# Redesigning a nanobody against LHP1

The target is the La-type RNA-binding domain of LHP1 from Cryptococcus neoformans.

Target sequence: VPNLDPLRFYVLGQVEYYFSMQNLAMDFFLRQQMDSEGWIDIAMIASFNRIKSLTPETSIVRECMILSNYLEVREDKVRLSGAESHRWVLP

Starting nanobody, numbered sequentially along the chain: QVQLQESGGGLVQPGSSLRLSCAASGFTFGDYFMHWVRQAPGKGPEWVSSISFIGSLSNYATSVKGRFSISRDNPSKTLYLQMNSLRPEDSAVYYCARSNDYKPFYNVEFLAYRGQGTQVTVSS

Computed backbone of the complex, before any changes:
């Protein structure tokens, strides 16, 4: 299992927390940002205070998201990968 | 108040395995990265391993990578360290530690939120 440098370790850990079932069950703000296919702007995620305290660079956040087994990145957007992609979209 | 209680240490021979546990209370366990730090006599604290909020990501010191495995069980508020292929140089007091919410890259801050430790001694 490869190590991540500390910055990327914390950034990816924080992002995966936001997209965890533990968080999404109670995070209606984040779910409101999802389009009908589950996509959220990466810039929106990068603007969260916990992420901004780690890095001002959206490109680092995007690079970290690409490393996740749980997330799918396309252009400037991110969503849960696979079968979970639509699970948390609001009606 | 933050409370961390390590257990599972002991005296073992080289090549043995041990599993350390850390019981946490007084904070929302799943909201924090958790860490293992060790300190041998006459040395400064040494970071061993870290694990993300949900347990999906782990980092290890080069001296233990491939031999140690960090894990967590958020429902039971417990952190674990599986230590395999133990060597005499692994002998130390092992502490579990909670990260400070600010400047999470500084290993010194880990000691501000740690338990009393559990002794691991690897000797033939």
């Amino acid at each position: 299992v490869p190590n991540l440098d500390p910055l990327r370790f914390y950034v990816l850990g924080q992002v995966e927390y936001y997209f965890s079932m533990q968080n999404l069950a109670m995070d209606f703000f984040l779910r409101q940002q999802m389009d009908s296919e589950g996509w959220i702007d990466i810039a929106m995620i990068a603007s969260f205070n916990r992420i901004k305290s780690l890095t001002p660079e959206t490109s680092i956040v995007r690079e970290c998201m690409i490393l996740s087994n749980y997330l799918e990145v396309r252009e400037d957007k991110v969503r849960l990968s696979g079968a979970e992609s639509h699970r948390w979209v609001l009606p | 108040q933050v409370q961390l209680q390590e257990s599972g240490g002991g005296l073992v021979q080289p090549g043995s395995s041990l599993r350390l546990s850390c019981a946490a209370s007084g904070f929302t366990f799943g909201d924090y990265f958790m860490h293992w730090v060790r300190q041998a006599p006459g040395k400064g604290p040494e970071w061993v391993s870290s694990i993300s909020f949900i347990g999906s990501l782990s980092n290890y010191a080069t001296s233990v990578k491939g031999r140690f495995s960090i894990s967590r069980d958020n429902p039971s508020k417990t952190l674990y360290l599986q230590m395999n292929s133990l060597r005499p140089e692994d002998s130390a007091v092992y502490y579990c530690a909670r990260s400070n919410d600010y400047k999470p890259f500084y290993n010194v801050e880990f000691l501000a939120y740690r338990g009393q430790g559990t002794q691991v001694t690897v000797s033939s």

Every structure and outcome here comes from computation, not measurement.

## G30Q/D31V

In the nanobody's CDR1, G30 grazes target Y17 and Q22, while D31 hydrogen-bonds to Y17. Computed binding probably goes down, so the starting design remains the template, the running best on which variants are built.

Q30 rests against target Q22 and V31 against Y17. This packing may not repay the lost hydrogen bond and other contacts shed elsewhere.

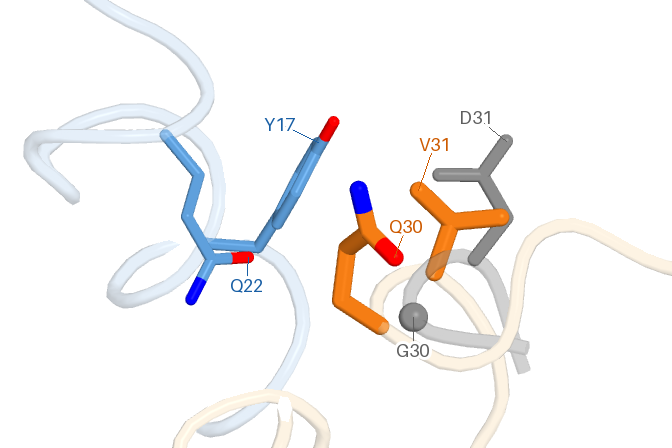
G30Q/D31V beside target Y17 and Q22, with old side chains gray, new ones orange and target residues blue. Here and below, any dashes link polar atoms that lie close in one sampled model; the text follows the consensus of the predictions, so the two can differ.

## I54L/S58T/K103A/F105P

In CDR2, I54 contacts target E16 and S20, and S58 skims N3 and F9. In CDR3, K103 has no stable partner, while F105 lies against target P6 and Y10.

The calculation disfavors this variant and cannot place it reliably. Proline might distort CDR3, but no change can be singled out.

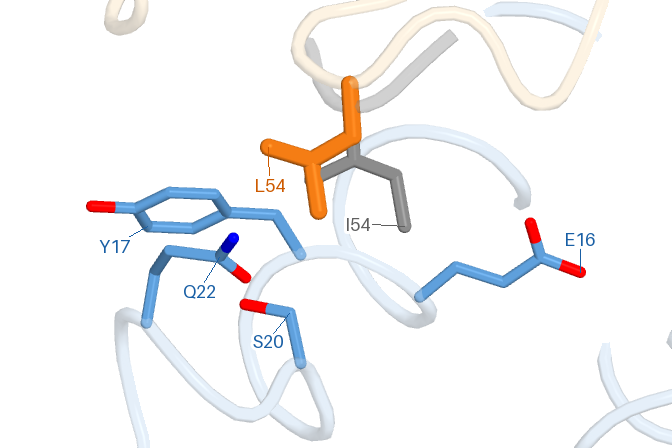
I54L near target E16, Y17, S20 and Q22.

## D31V/S50E

Binder D31 hydrogen-bonds to target Y17, and S50 in CDR2 sits against target F9. Changing both is predicted to weaken binding sharply, leaving no trustworthy pose.

D31V appeared in a much milder setback, so suspicion falls on glutamate, whose charge would be costly to bury against phenylalanine.

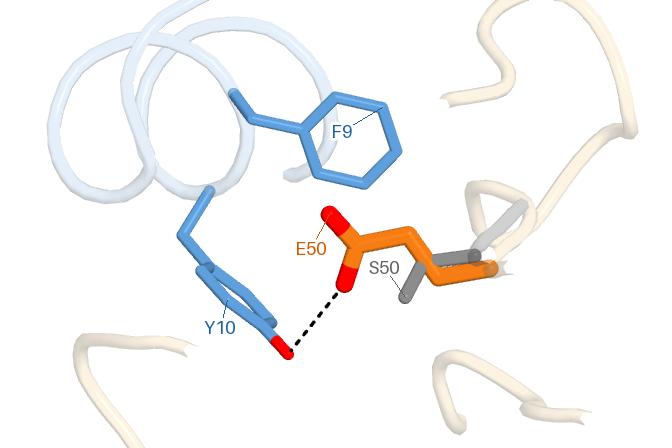
S50E beside target F9 and Y10.

## S56R/P104V

S56 in CDR2 hydrogen-bonds to target E16 and touches Y70, while P104 in CDR3 leans on target Y10. Computed binding goes up, and both changes enter the template.

R56 forms a salt bridge with target E16, hydrogen-bonds to N69 and packs against E16 and Y70. V104 finds no lasting contact, so the long, positive arginine is the likelier contributor.

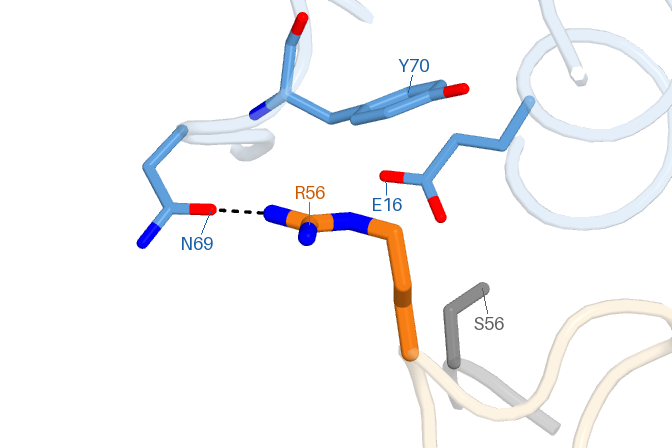
S56R among target E16, N69 and Y70.

## R56S/Y106F/V108L/A112D

Binder R56 engages target E16, N69 and Y70. In CDR3, Y106 touches target P6, while V108 and A112 have no regular partners. This variant is predicted to destabilize the complex.

S56 offers only a hydrogen bond to target E16, and none of the new CDR3 residues holds a contact. Losing the salt bridge is a plausible cause.

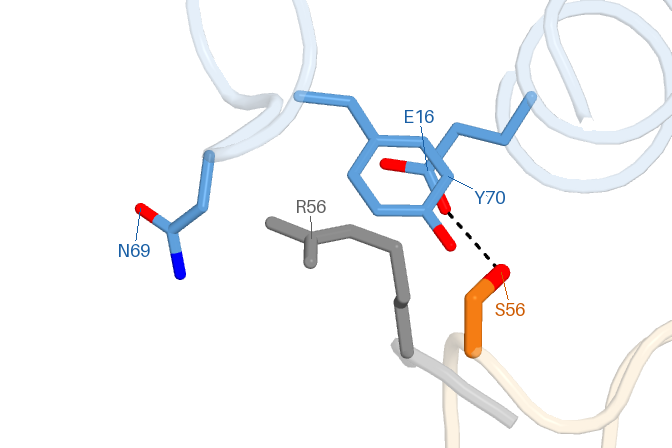
R56S with target E16, N69 and Y70.

## I54H/Y106F

Binder I54 nestles among target E16, Y17, S20 and Y70, and binder Y106 meets target P6. Computed binding drops steeply.

No dependable pose emerges. Histidine's polar ring may fit poorly where a branched hydrocarbon sat, although the pairing leaves that unproven.

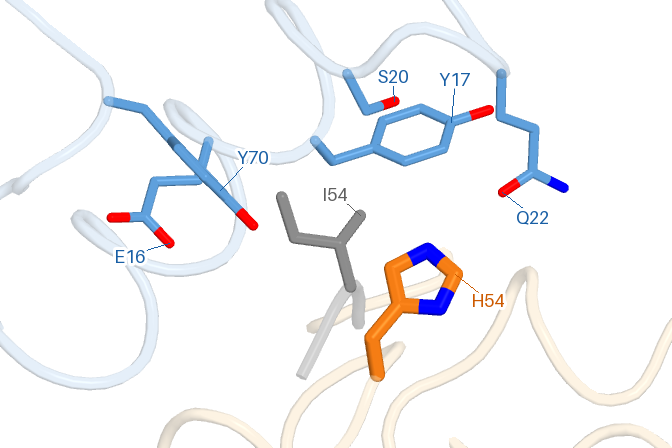
I54H amid target E16, Y17, S20, Q22 and Y70.

## I51V/N100A

I51 in CDR2 only brushes target F9, as N100 in CDR3 does target Y10. Trimming both is predicted to be harmful.

V51 keeps its glancing contact and A100 has none. Other CDR3 residues gain contacts, while binder D31 loses its bond to target Y17. These shifts do not clearly explain the result.

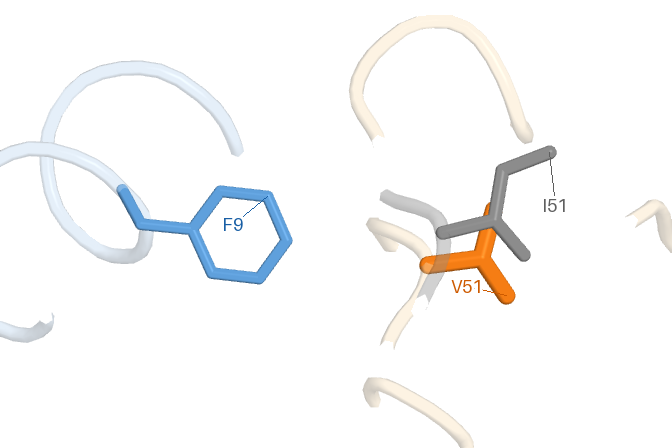
I51V next to target F9.

## G30Q/F105L

Binder G30 lies at the edge of target Y17 and Q22, while F105 now presses on target F9 and Y10. The calculation favors this pair, which joins the template.

Q30 remains marginal, and L105 settles against target P6. The backbone of binder S99 gains a hydrogen bond to target Y10, though D31 loses its bond to Y17. The smaller leucine may let CDR3 seat differently.

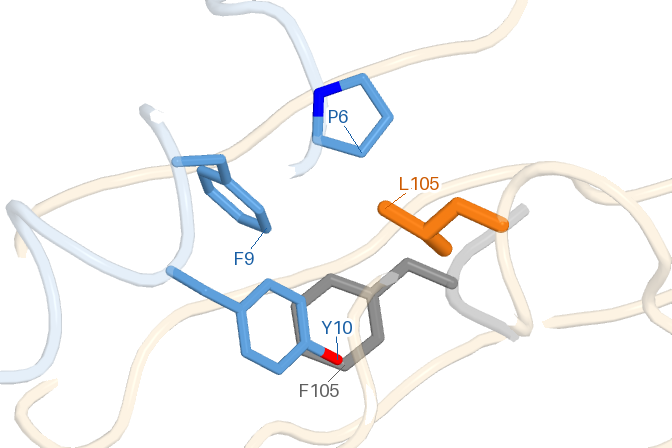
F105L near target P6, F9 and Y10.

## R56H/V104G/Y106F/V108I

Binder R56 pairs with target E16 and reaches N69 and Y70. Of the CDR3 positions, only Y106 has a consistent partner, target P6. Together the changes are predicted to weaken binding.

H56 still touches target Y70 and hydrogen-bonds to E16, and F106 keeps the P6 contact. Shorter and mostly neutral, histidine loses the salt bridge and the N69 bond, which may explain the decline.

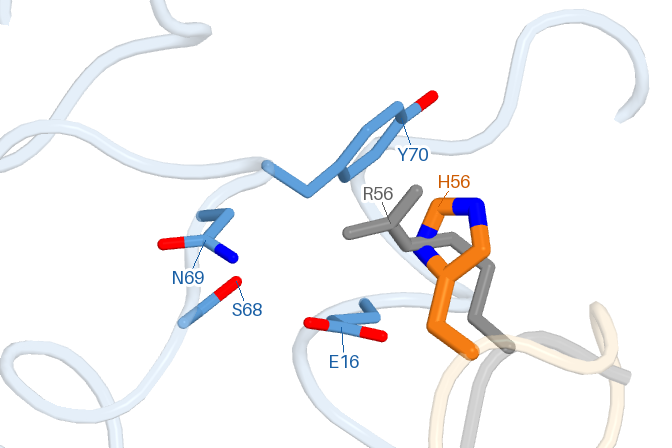
R56H beside target E16, S68, N69 and Y70.

## D31V/R56H

In this template, D31 scarcely reaches target Y17, while R56 holds its salt bridge to target E16. Computed binding goes down.

V31 packs against target Y17, but H56 retains only target Y70. Every variant that removes arginine has now fared worse, suggesting that its charge and reach matter.

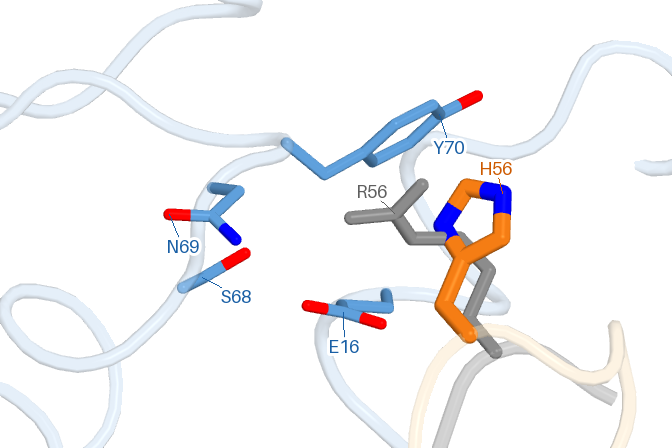
R56H with target E16, S68, N69 and Y70.

## D31V/F53P/I54V/Y106F

Binder D31 grazes target Y17. In CDR2, F53 covers target G13, Q14 and Y17, and I54 meets E16, Y17 and S20. Binder Y106 touches target P6. The variant is predicted to strengthen binding and becomes the template.

V31, P53 and V54 all gather on target Y17, with P53 also touching G13 and V54 touching E16. Binder L57 gains target L4, while F106 disengages and R56 loses its bond to target N69. Compact nonpolar side chains may fit this helix more snugly, but no change is tested alone.

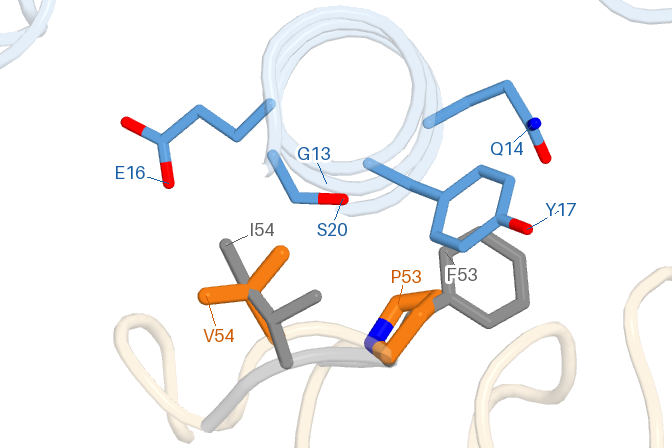
F53P/I54V along target G13, Q14, E16, Y17 and S20.

## V31W/S50M

Binder V31 rests on target Y17, and S50 on target F9. Enlarging both is disfavored by the calculation.

W31 packs against and hydrogen-bonds to target Y17, and its backbone bonds to target R50. M50 still meets target F9, but binder N59 and Y60 lose contacts with target N3. The added bulk may displace that end of the interface.

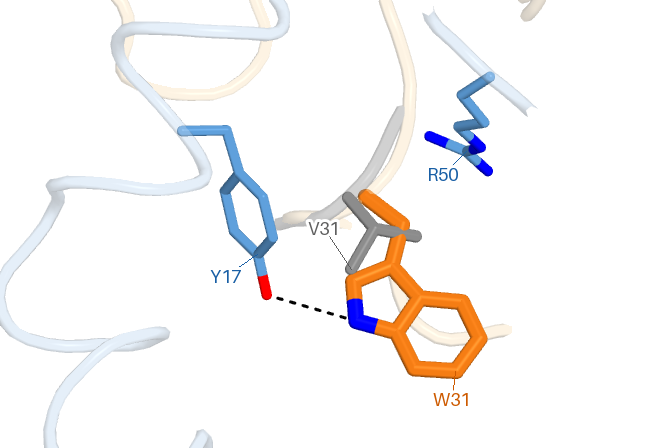
V31W near target Y17 and R50.

## S50W/I51W

Binder S50 sits against target F9, which I51 only skims. The pair is predicted to destabilize the complex severely.

The resulting pose is too uncertain to interpret. Adjacent tryptophans probably crowd the interface or disturb the nanobody's own packing.

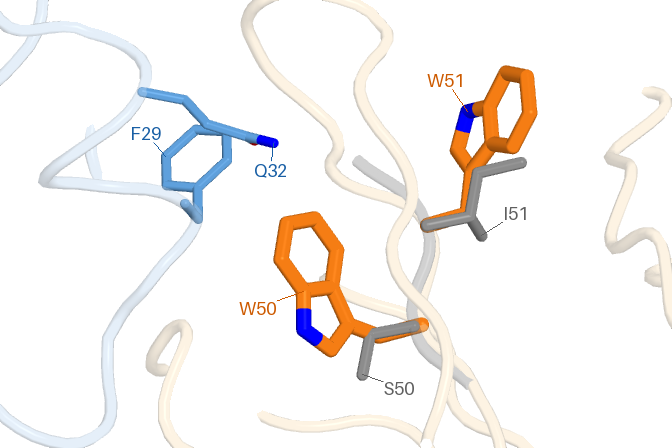
S50W/I51W with target F29 and Q32, the old binder overlaid on the new pose.

## Q30G/V31D/V54I/N107L

Binder Q30 contacts target Q22, V31 contacts Y17, and V54 contacts E16 and Y17. These revert to their starting identities, while N107, without a stable partner in CDR3, becomes leucine. Computed binding falls.

The G30 backbone hydrogen-bonds to target Q22, D31 bonds to Y17, and I54 touches E16 and Y70. L107 stays unengaged, and binder P53 loses target G13. The new bonds may not compensate for looser packing on the helix.

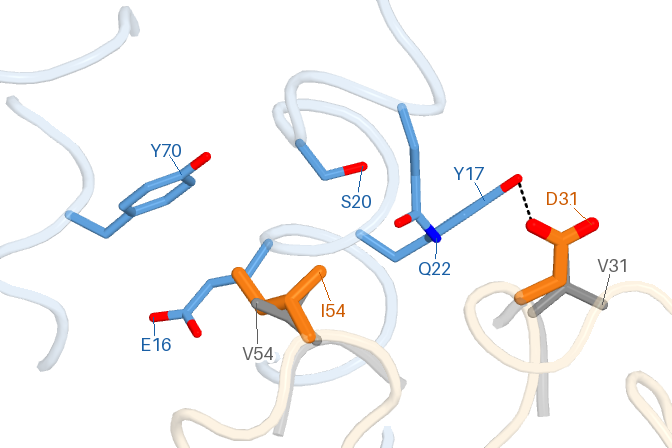
V31D/V54I among target E16, Y17, S20, Q22 and Y70.

## N100Y/D101M

Neither CDR3 residue holds a lasting contact with the target. Changing them is predicted to be slightly harmful, so the template stays.

Both new side chains pack against target R50, and Y100 also hydrogen-bonds to it. These added contacts leave the small decline unexplained.

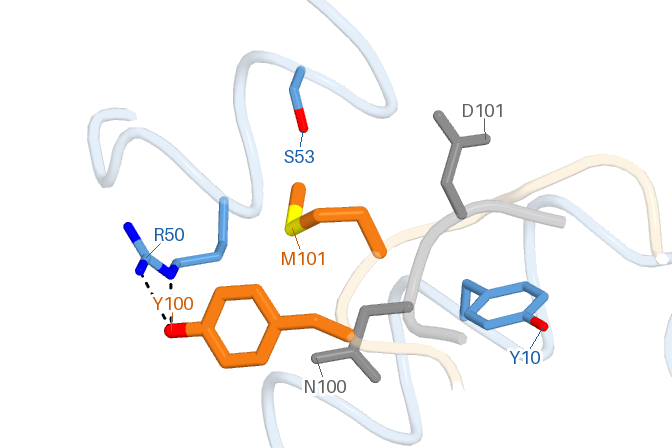
N100Y/D101M near target Y10, R50 and S53.

## What this target wants from a binder

The best design carries G30Q/D31V/F53P/I54V/S56R/P104V/F105L/Y106F. It is predicted to bind far better than the start, with a confidently modelled interface.

Final sequence: QVQLQESGGGLVQPGSSLRLSCAASGFTFQVYFMHWVRQAPGKGPEWVSSISPVGRLSNYATSVKGRFSISRDNPSKTLYLQMNSLRPEDSAVYYCARSNDYKVLFNVEFLAYRGQGTQVTVSS

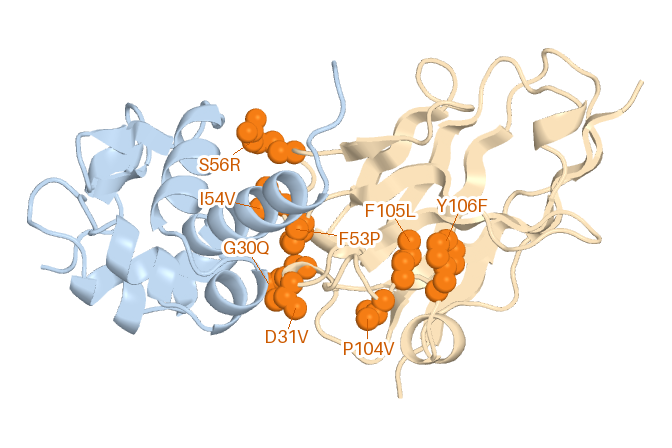
The final complex, with the target pale blue, the binder pale orange and changed side chains as orange spheres.

The predictions favor an interface carried mainly by CDR1 and CDR2. Compact nonpolar residues at binder positions 31, 53 and 54 surround target Y17, an arrangement supported as a set. A long, positive side chain at 56 pairs with target E16, and Q30 rests on target Q22.

Target F9 is met by the binder's aromatic F33, aliphatic L57, small S50 and polar N59. Near the target's N terminus, binder N59, K65 and the Y60 backbone supply hydrogen bonds. Of these positions, only 50 was varied.

The calculation disfavors variants that put charge or bulk at binder position 50, leucine or histidine at 54, or serine or histidine at 56, though each came with other changes. Extra contacts, such as those to target R50, do not by themselves raise computed binding.